Student: The starting design is a nanobody against 2-oxo-4-hydroxy-4-carboxy-5-ureidoimidazoline decarboxylase from Pseudomonadota.

The target sequence is: MDLPTLNGLDRAEFIDVLGGVFEHAPWVAEAAWTARPFASVDALHEAMLGAVRAAPEERQMALLRGHPELAGQEAQEGVLTAESTGEQNRLGFTRLSRDEFDLMQRINAAYREKFDMPCIVALRLHPTRQSVQAEMQRRLALTRDEEIDNNLDQVGHITRGRLDQILAG

The nanobody sequence is: EVQLVESGGGLVQPGGSLRLSCAASGGTSSTYVMGWFRQAPGKEREFVAAIDRLFSITAYADSVKGRFTISADNSKNTAYLQMNSLKPEDTAVYYCAKKRGYRFRDWGQGTLVTVSS

Computed backbone of the complex, before any changes:
């Protein structure tokens, strides 16, 4: 879909196309619709991030808590969206050895215990699985306020990639 | 280094209106989100409204939705809160806040709004 076509959609169609860009948070697309028309994909994405930035903390936390865990139960059971599955497959997170899977479960559990949200990492920004694991372990040492910012920033990278795919074709 | 200065508070009767202003100065001007919080005596500070000034995208607490309107004048680096149909429950010190990243990190000193008959 191209940008002129997107700008011409009615509200229901717009939300239908973009409502899944943010995991389980169609309200982001609903809020961004008010900033139509968009001059670029950058402008569209920044409007969506503007909705997230303007949202109260409880909505931001709901968005974060609804995001799938890296190498989590959903990934091993094949329940992820195509975008989530493809990102994790490239780095091998959907086919871990038992020892690696156990390590990832310990990291995910420690992060969720400390911060009450999943550790979100934009996988396409990482060349290796080890780079991702190192980031997650480093972030375990940070504060809750820092990690809310880091997680939302990662969501920004993930959602931009999804927008680029929607508007590429 | 960022300063936020609230104004426009005062005493008003139930059903009345007030307009709060928050002028921002200092620091590097890369923030897009300004907002308002309030704190009644003996209660925790609560979110009221926020605006992303780049796209004029707003969010409101359920308790004020339909009665309060947040806006911004980017040329003056100022946010406004138009408060209509005020109730005694709206009595609080109102704080202007500005985000860095996704979190409110800069705060004003507050302006008192009292709604009583």
């Amino acid at each position: 879909m191209d940008l002129p076509t997107l700008n011409g959609l009615d509200r229901a169609e717009f939300i239908d196309v973009l409502g899944g860009v943010f995991e389980h948070a169609p309200w982001v697309a609903e809020a961004a619709w008010t900033a139509r028309p968009f001059a670029s994909v950058d402008a569209l994405h920044e409007a969506m991030l503007g909705a997230v930035r303007a949202a109260p903390e409880e909505r931001q936390m709901a968005l974060l808590r609804g995001h799938p865990e890296l190498a989590g139960q959903e990934a091993q059971e094949g329940v992820l969206t195509a975008e989530s599955t493809g990102e994790q497959n490239r780095l091998g997170f959907t086919r871990l050895s038992r020892d690696e899977f156990d390590l990832m479960q310990r990291i995910n559990a420690a992060y969720r215990e400390k911060f009450d949200m999943p550790c979100i990492v934009a996988l396409r920004l990482h060349p290796t699985r080890q780079s991702v694991q190192a980031e997650m372990q480093r972030r375990l040492a940070l504060t809750r306020d820092e990690e809310i910012d880091n997680n939302l920033d990662q969501v920004g990278h993930i959602t931009r990639g999804r927008l680029d795919q929607i508007l590429a074709g | 280094e960022v300063q936020l200065v609230e104004s426009g508070g005062g005493l008003v009767q139930p059903g009345g209106s007030l307009r709060l202003s928050c002028a921002a100065s200092g620091g590097t001007s890369s923030t897009y989100v300004m907002g308002w919080f309030r704190q009644a005596p003996g209660k925790e500070r609560e979110f009221v409204a926020a605006i992303d000034r780049l796209f004029s995208i707003t969010a409101y607490a359920d308790s004020v939705k339909g009665r309060f309107t947040i806006s911004a004048d980017n040329s003056k680096n100022t946010a406004y809160l138009q408060m209509n149909s005020l109730k005694p429950e709206d009595t609080a010190v109102y704080y202007c806040a500005k985000k860095r990243g996704y979190r409110f990190r800069d705060w004003g000193q507050g302006t008192l709004v009292t709604v009583s008959s």

How does it sit?

Tutor: It lies across a largely helical surface. Its CDR2 covers a stretch rich in alanine, while framework F47 touches target P56. In CDR3, Y102 rests against target V52, R53 and L152, and R103 and R105 pair with acidic residues. All structures and binding effects here are predictions from scoring modelled interfaces, not measurements. Numbering runs sequentially along each chain, without an antibody scheme.

Student: With that as the baseline, what do the binder edits S30I and T31R do? Neither CDR1 residue has a steady target contact.

Tutor: Predicted affinity is about unchanged, so the baseline stays. The variant's placement is too uncertain to describe new contacts.

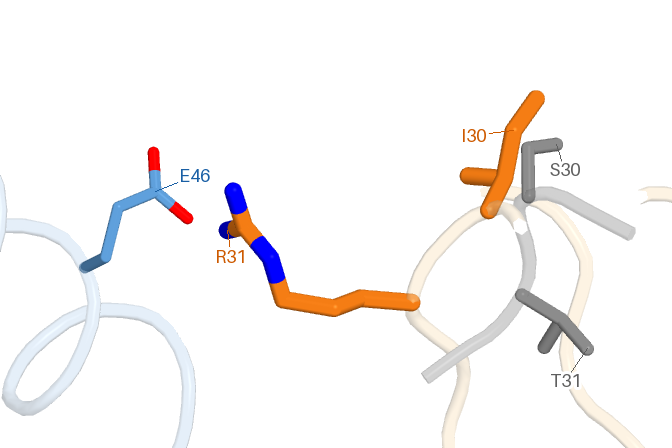
T31R and S30I are shown with target E46, with old side chains gray, new ones orange and target residues blue. These views use one predicted model apiece and draw its polar contacts as dashes; the discussion ignores those that don't recur across predictions.

Student: What about F55L with R100P? Binder F55, in CDR2, lies against target A35, A43, E46 and A47, while R100 in CDR3 only grazes target D149.

Tutor: This variant scores below the baseline and has no reliable pose. Leucine may cover the shallow patch less well than a ring, or proline may distort CDR3.

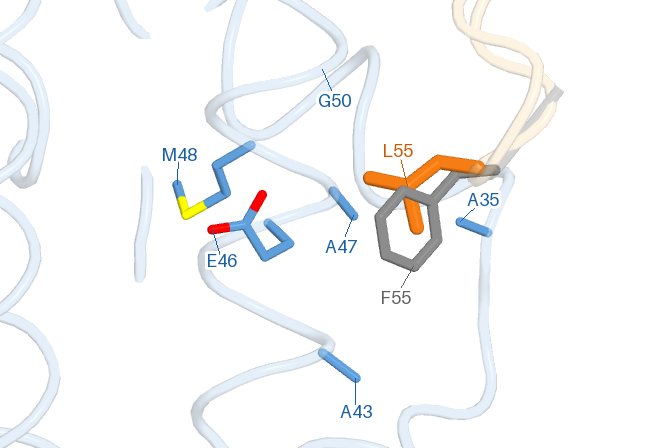
F55L is overlaid on the baseline's pose beside target A35, A43, E46 and A47.

Student: And F55P with Y102V? Besides its side-chain contacts, binder Y102 makes a backbone hydrogen bond to target D149.

Tutor: It is a poorer predicted binder, with an unresolved placement. Both edits remove an aromatic ring from the interface, so lost surface is a plausible cause.

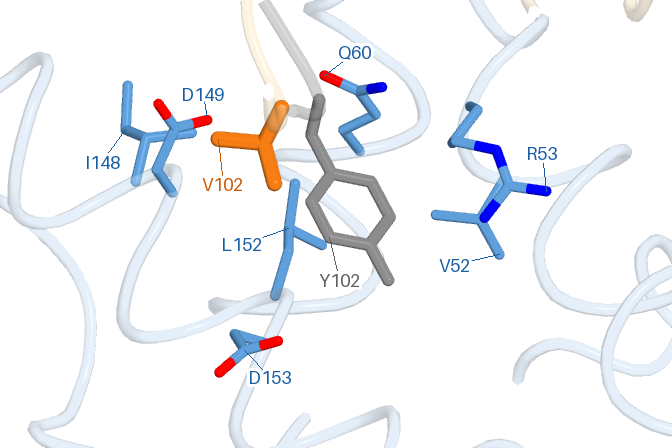
Y102V is overlaid on the baseline's pose near target V52, R53, D149 and L152.

Student: Suppose T31R, S56G and Y102W come together. Of these binder residues, only Y102 steadily touches the target, around V52, R53, D149 and L152.

Tutor: Predicted affinity increases greatly, and this becomes the baseline. W102 keeps those neighbors, reaches target L49 and hydrogen-bonds to target D153, although binder D52 loses its salt bridge to target R53. Binder R31 and G56 make no steady contact. Tryptophan's broad ring and NH donor seem suited to this partly greasy, partly acidic site, but the gain belongs to the edits together.

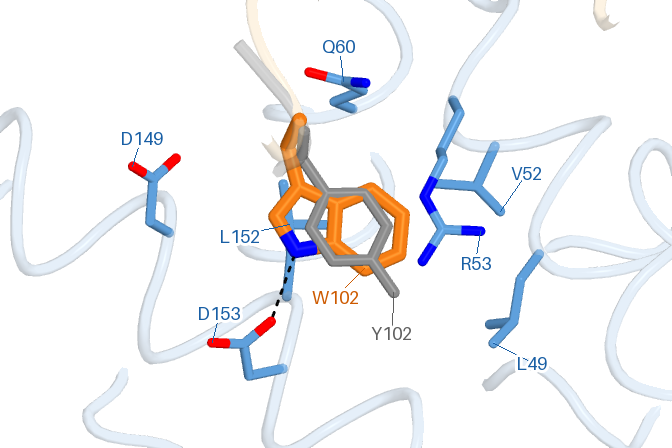
Y102W is shown among target L49, V52, R53, D149, L152 and D153.

Student: What follows from A50Y with W102Y? Binder A50 touches target A54, and W102 has the contacts you just described.

Tutor: The variant scores far below the baseline, and no pose is dependable. Tyrosine may crowd position 50 while giving up tryptophan's fit at 102.

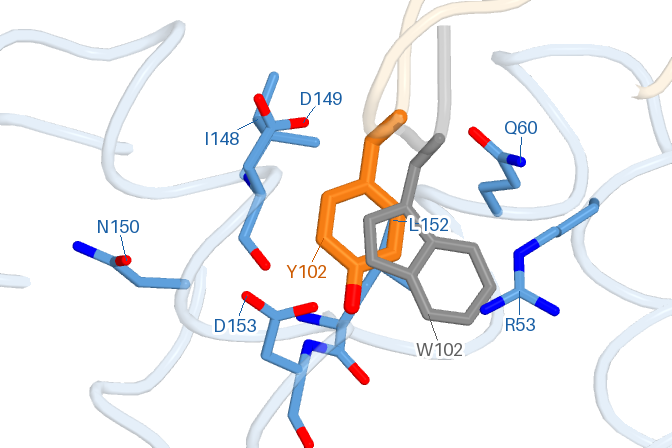
W102Y is overlaid on the baseline's pose near target R53, D149, L152 and D153.

Student: How about D52A and F104Y? Binder D52 sits against target G50, and F104 has no steady partner.

Tutor: They are expected to help, and both enter the baseline. A52 still meets target G50, and Y104 has no steady contact. Binder G101 gains a backbone hydrogen bond to target R53, and R103 bonds to the backbone of target D145, though W102 loses target L49. Removing an aspartate that no longer has a salt bridge may ease burial against the helix.

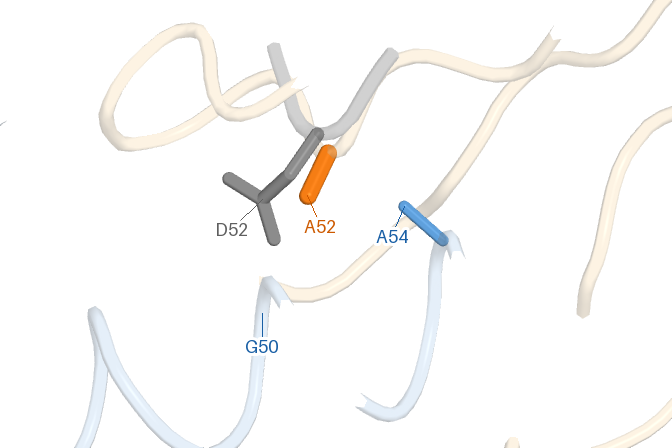
D52A is shown with target G50 and A54.

Student: Then A52V with W102F? Binder A52 touches target G50, while W102 spans target V52, R53, D149 and L152 and bonds to D153.

Tutor: Predicted affinity decreases sharply. Binder V52 still touches G50, but F102 keeps only target R53 and L152, and the new bonds from G101 and R103 disappear. Phenylalanine is smaller and cannot donate to D153, which may explain it, though valine could contribute.

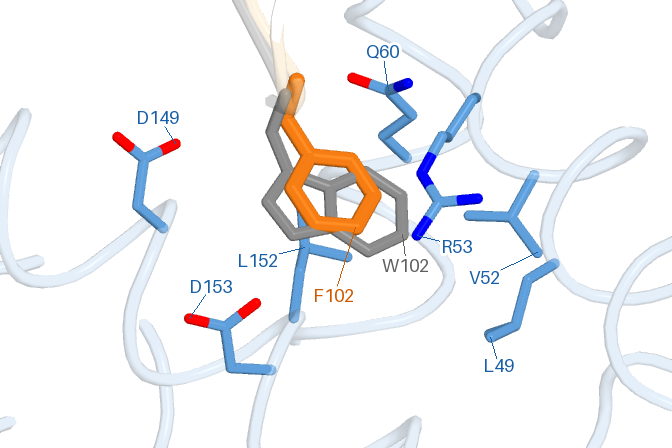
W102F is shown among target V52, R53, D149, L152 and D153.

Student: What of R31Y and F55K? In this baseline, binder R31 forms a salt bridge with target E46, and F55 covers the alanine patch.

Tutor: That makes a much poorer predicted binder. Y31 reaches target G50 and R53, but K55 retains only target E46. A flexible, charged side chain is probably a poor cover for the alanines' methyl groups.

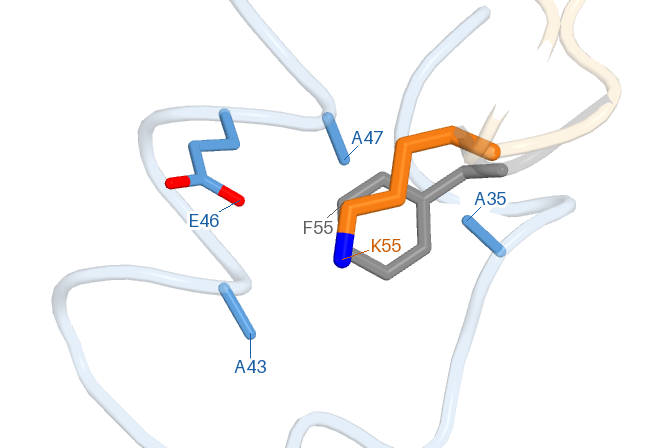
F55K is shown with target A35, A43, E46 and A47.

Student: And R53T with K99V? The binder's own R53 has no steady contact, while its K99 hydrogen-bonds to the backbone of the target's R53.

Tutor: This variant scores above the baseline and replaces it. T53 stays clear of the target, and V99 rests against target R53. Binder W102 regains target L49 and makes a backbone hydrogen bond to Q60, while Y104 bonds to the backbone of target A54. CDR3 may settle differently, but neither edit can be credited alone.

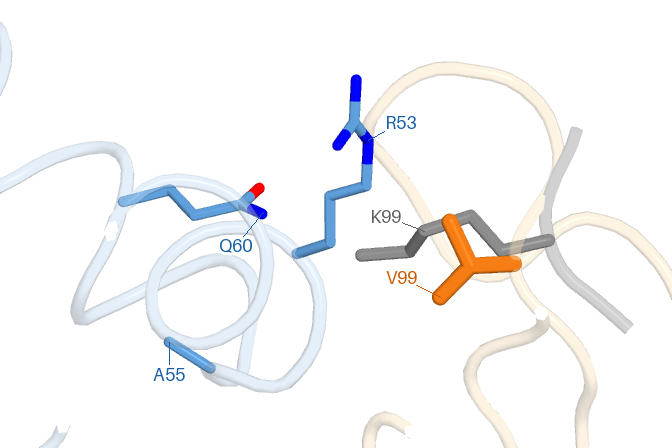
K99V is shown with target R53, A55 and Q60.

Student: What happens with R31Q, A52F and F55Y? Binder R31 now lacks a steady contact, A52 meets target G50, and F55 covers its usual patch.

Tutor: The variant scores level with the baseline, which stays. Q31 has no steady partner, and F52 adds target E46 and A47. Y55 hydrogen-bonds to E46 but loses target A43. There seems to be room for these rings, without a net benefit.

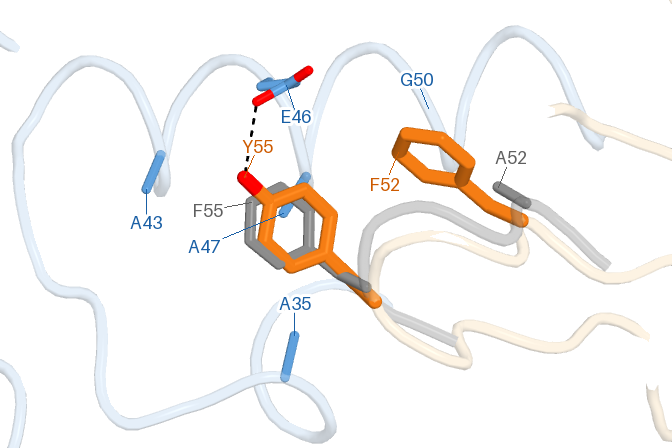
F55Y and A52F are shown with target A35, A43, E46, A47 and G50.

Student: And F55Y with Y104E? Binder F55 lies on the alanine patch, and Y104 touches target A54 and bonds to its backbone.

Tutor: These edits are expected to hurt. Y55 keeps most of the patch, losing target A35, but E104 has no steady contact, and binder R105 loses a salt bridge to target D145. Since Y55 appears in a neutral variant, suspicion leans toward glutamate, which removes a ring and brings negative charge toward an acidic region.

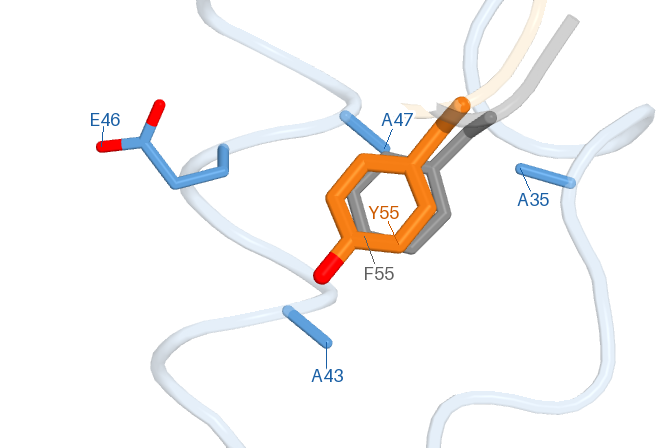
F55Y is shown with target A35, A43, E46 and A47.

Student: What about V99Y and G101R? Binder V99 leans on target R53, and G101 bonds to that residue through its backbone.

Tutor: Predicted affinity falls steeply. Y99 hydrogen-bonds to target Q60, and R101 forms salt bridges with target D149 and D153. However, the G101 bond goes, and W102 loses target L49 and Q60. The added bulk may disturb the loop's fit more than the new bonds repay.

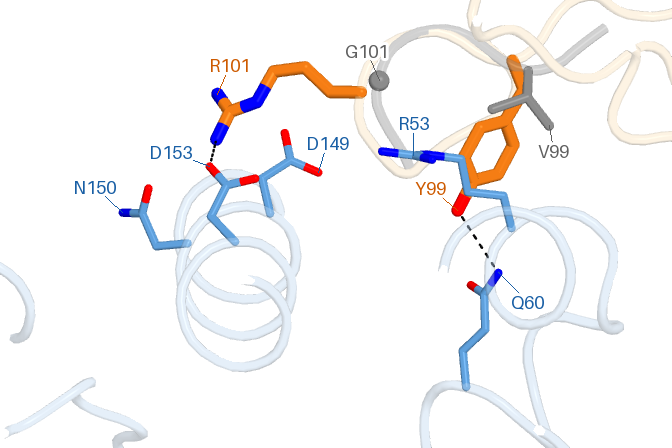
G101R and V99Y are shown with target R53, Q60, D149 and D153.

Student: How do A50V and Y104E fare? Both original binder residues touch target A54.

Tutor: The variant is a far poorer predicted binder, with no trustworthy placement. Valine may crowd a close approach to A54, while glutamate again removes the ring at 104.

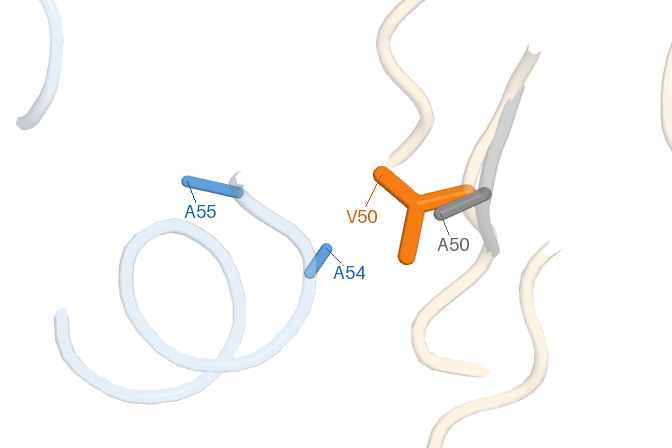
A50V is overlaid on the baseline's pose beside target A54 and A55.

Student: Consider A52F, G56S and V99K. Binder A52 touches target G50, G56 has no steady partner, and V99 meets target R53.

Tutor: Predicted binding hardly changes, so the baseline holds. F52 adds target E46, S56 makes no steady contact, and K99 again bonds to the backbone of target R53. W102 loses target L49 and Q60. Gains and losses may cancel, and neither G56 nor V99 looks essential.

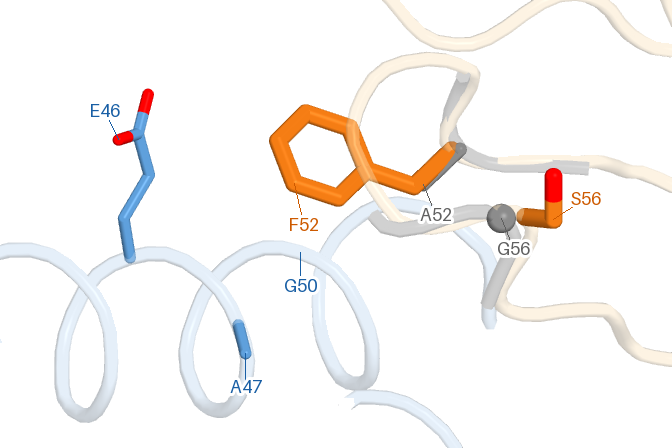
A52F and G56S are shown with target E46, A47 and G50.

Student: And R31S with A52Y? Binder R31 has no steady contact, and A52 faces target G50.

Tutor: It scores about the same, leaving the baseline in place. S31 has no steady partner, while Y52 touches target G50 and E46 and hydrogen-bonds to E46. That bond may merely replace one with water.

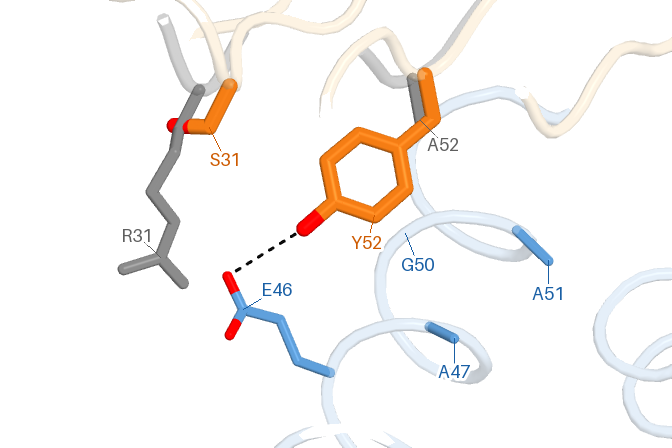
A52Y and R31S are shown with target E46, A47, G50 and A51.

Student: What do R31K and W102V do? Binder R31 has no steady partner, whereas W102 reaches from target L49, V52, R53 and Q60 across to D149, L152 and D153.

Tutor: Predicted affinity decreases. K31 makes no steady contact, V102 keeps only target D149 and L152, and binder G101 loses its backbone bond. Valine is probably too short to span both helices.

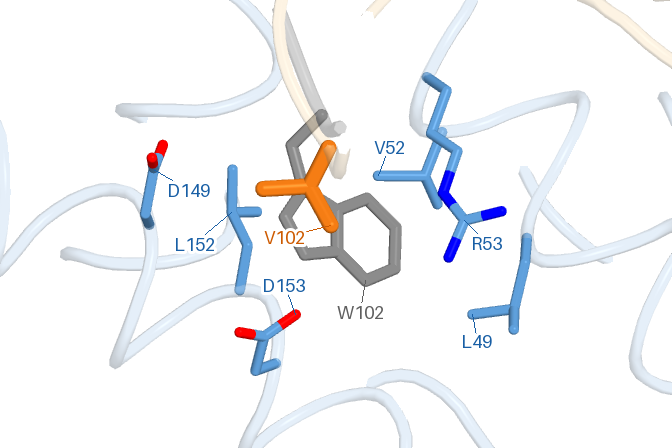
W102V is shown among target L49, V52, R53, D149, L152 and D153.

Student: What about A52G with R103L? Binder A52 meets target G50, while R103 touches target I148, bonds to the backbone of D145 and forms salt bridges with D145 and D149.

Tutor: The variant scores far lower, and its pose shifts. G52 just brushes target A134, and L103 lies against target L125 and H157. Binder Y104 loses target A54, and R105 loses D145. Leucine cannot pair with aspartates, which may release an anchor, while glycine may loosen CDR2.

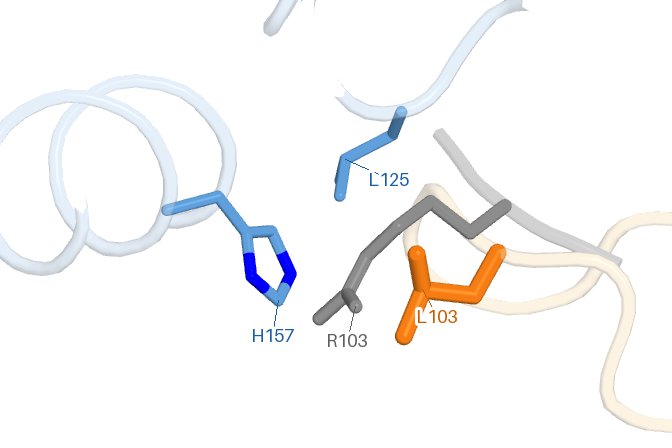
R103L is shown with target L125 and H157, with the earlier binder overlaid on the new pose.

Student: And V33E, A52G and G101K? Binder V33 touches target R53 and A54, A52 meets target G50, and G101 bonds to target R53.

Tutor: Together they are expected to hurt badly, and the placement is uncertain. Burying charge at 33, losing the methyl at 52 or crowding 101 could each contribute.

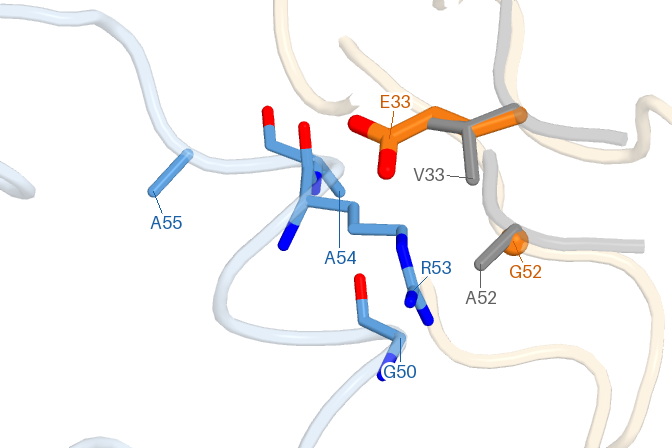
V33E and A52G are overlaid on the baseline's pose beside target G50, R53, A54 and A55.

Student: Which design comes out best overall?

Tutor: The baseline carrying T31R, D52A, R53T, S56G, K99V, Y102W and F104Y. It is a far better predicted binder than the start, with a confidently modelled interface.

Its sequence is: EVQLVESGGGLVQPGGSLRLSCAASGGTSSRYVMGWFRQAPGKEREFVAAIATLFGITAYADSVKGRFTISADNSKNTAYLQMNSLKPEDTAVYYCAKVRGWRYRDWGQGTLVTVSS

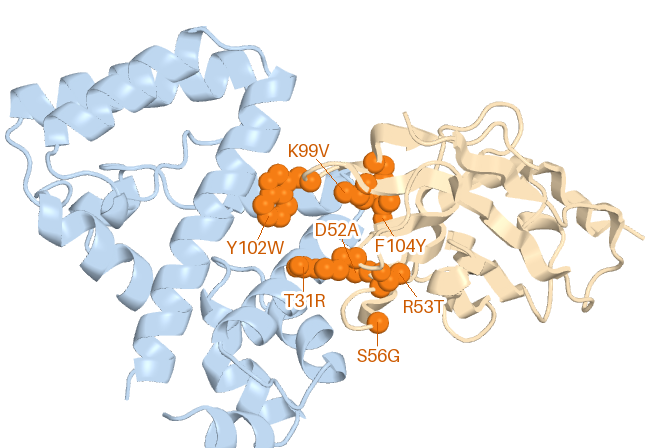
The final complex shows the target in pale blue, the binder in pale orange and side chains that differ from the start as orange spheres.

Student: So what does this target want from a binder?

Tutor: The predictions favor tryptophan at binder position 102, spanning the helices and bonding to target D153, with arginines at 103 and 105 facing target D145 and D149. They favor an aromatic ring at 55 over the alanine patch, and tyrosine at 104 beside target A54. Small residues suit the close approach to target R53 and A54, namely binder V33, A50 and G101. Position 52 accepts alanine or an aromatic ring, 99 accepts valine or lysine, and 31 is fairly tolerant.

They argue against smaller side chains at 102, nonaromatic ones at 55, bulk at 50 or 101, glycine at 52, glutamate at 33 or 104, and losing the arginine at 103. Because the edits come in combinations, each of these preferences remains an inference.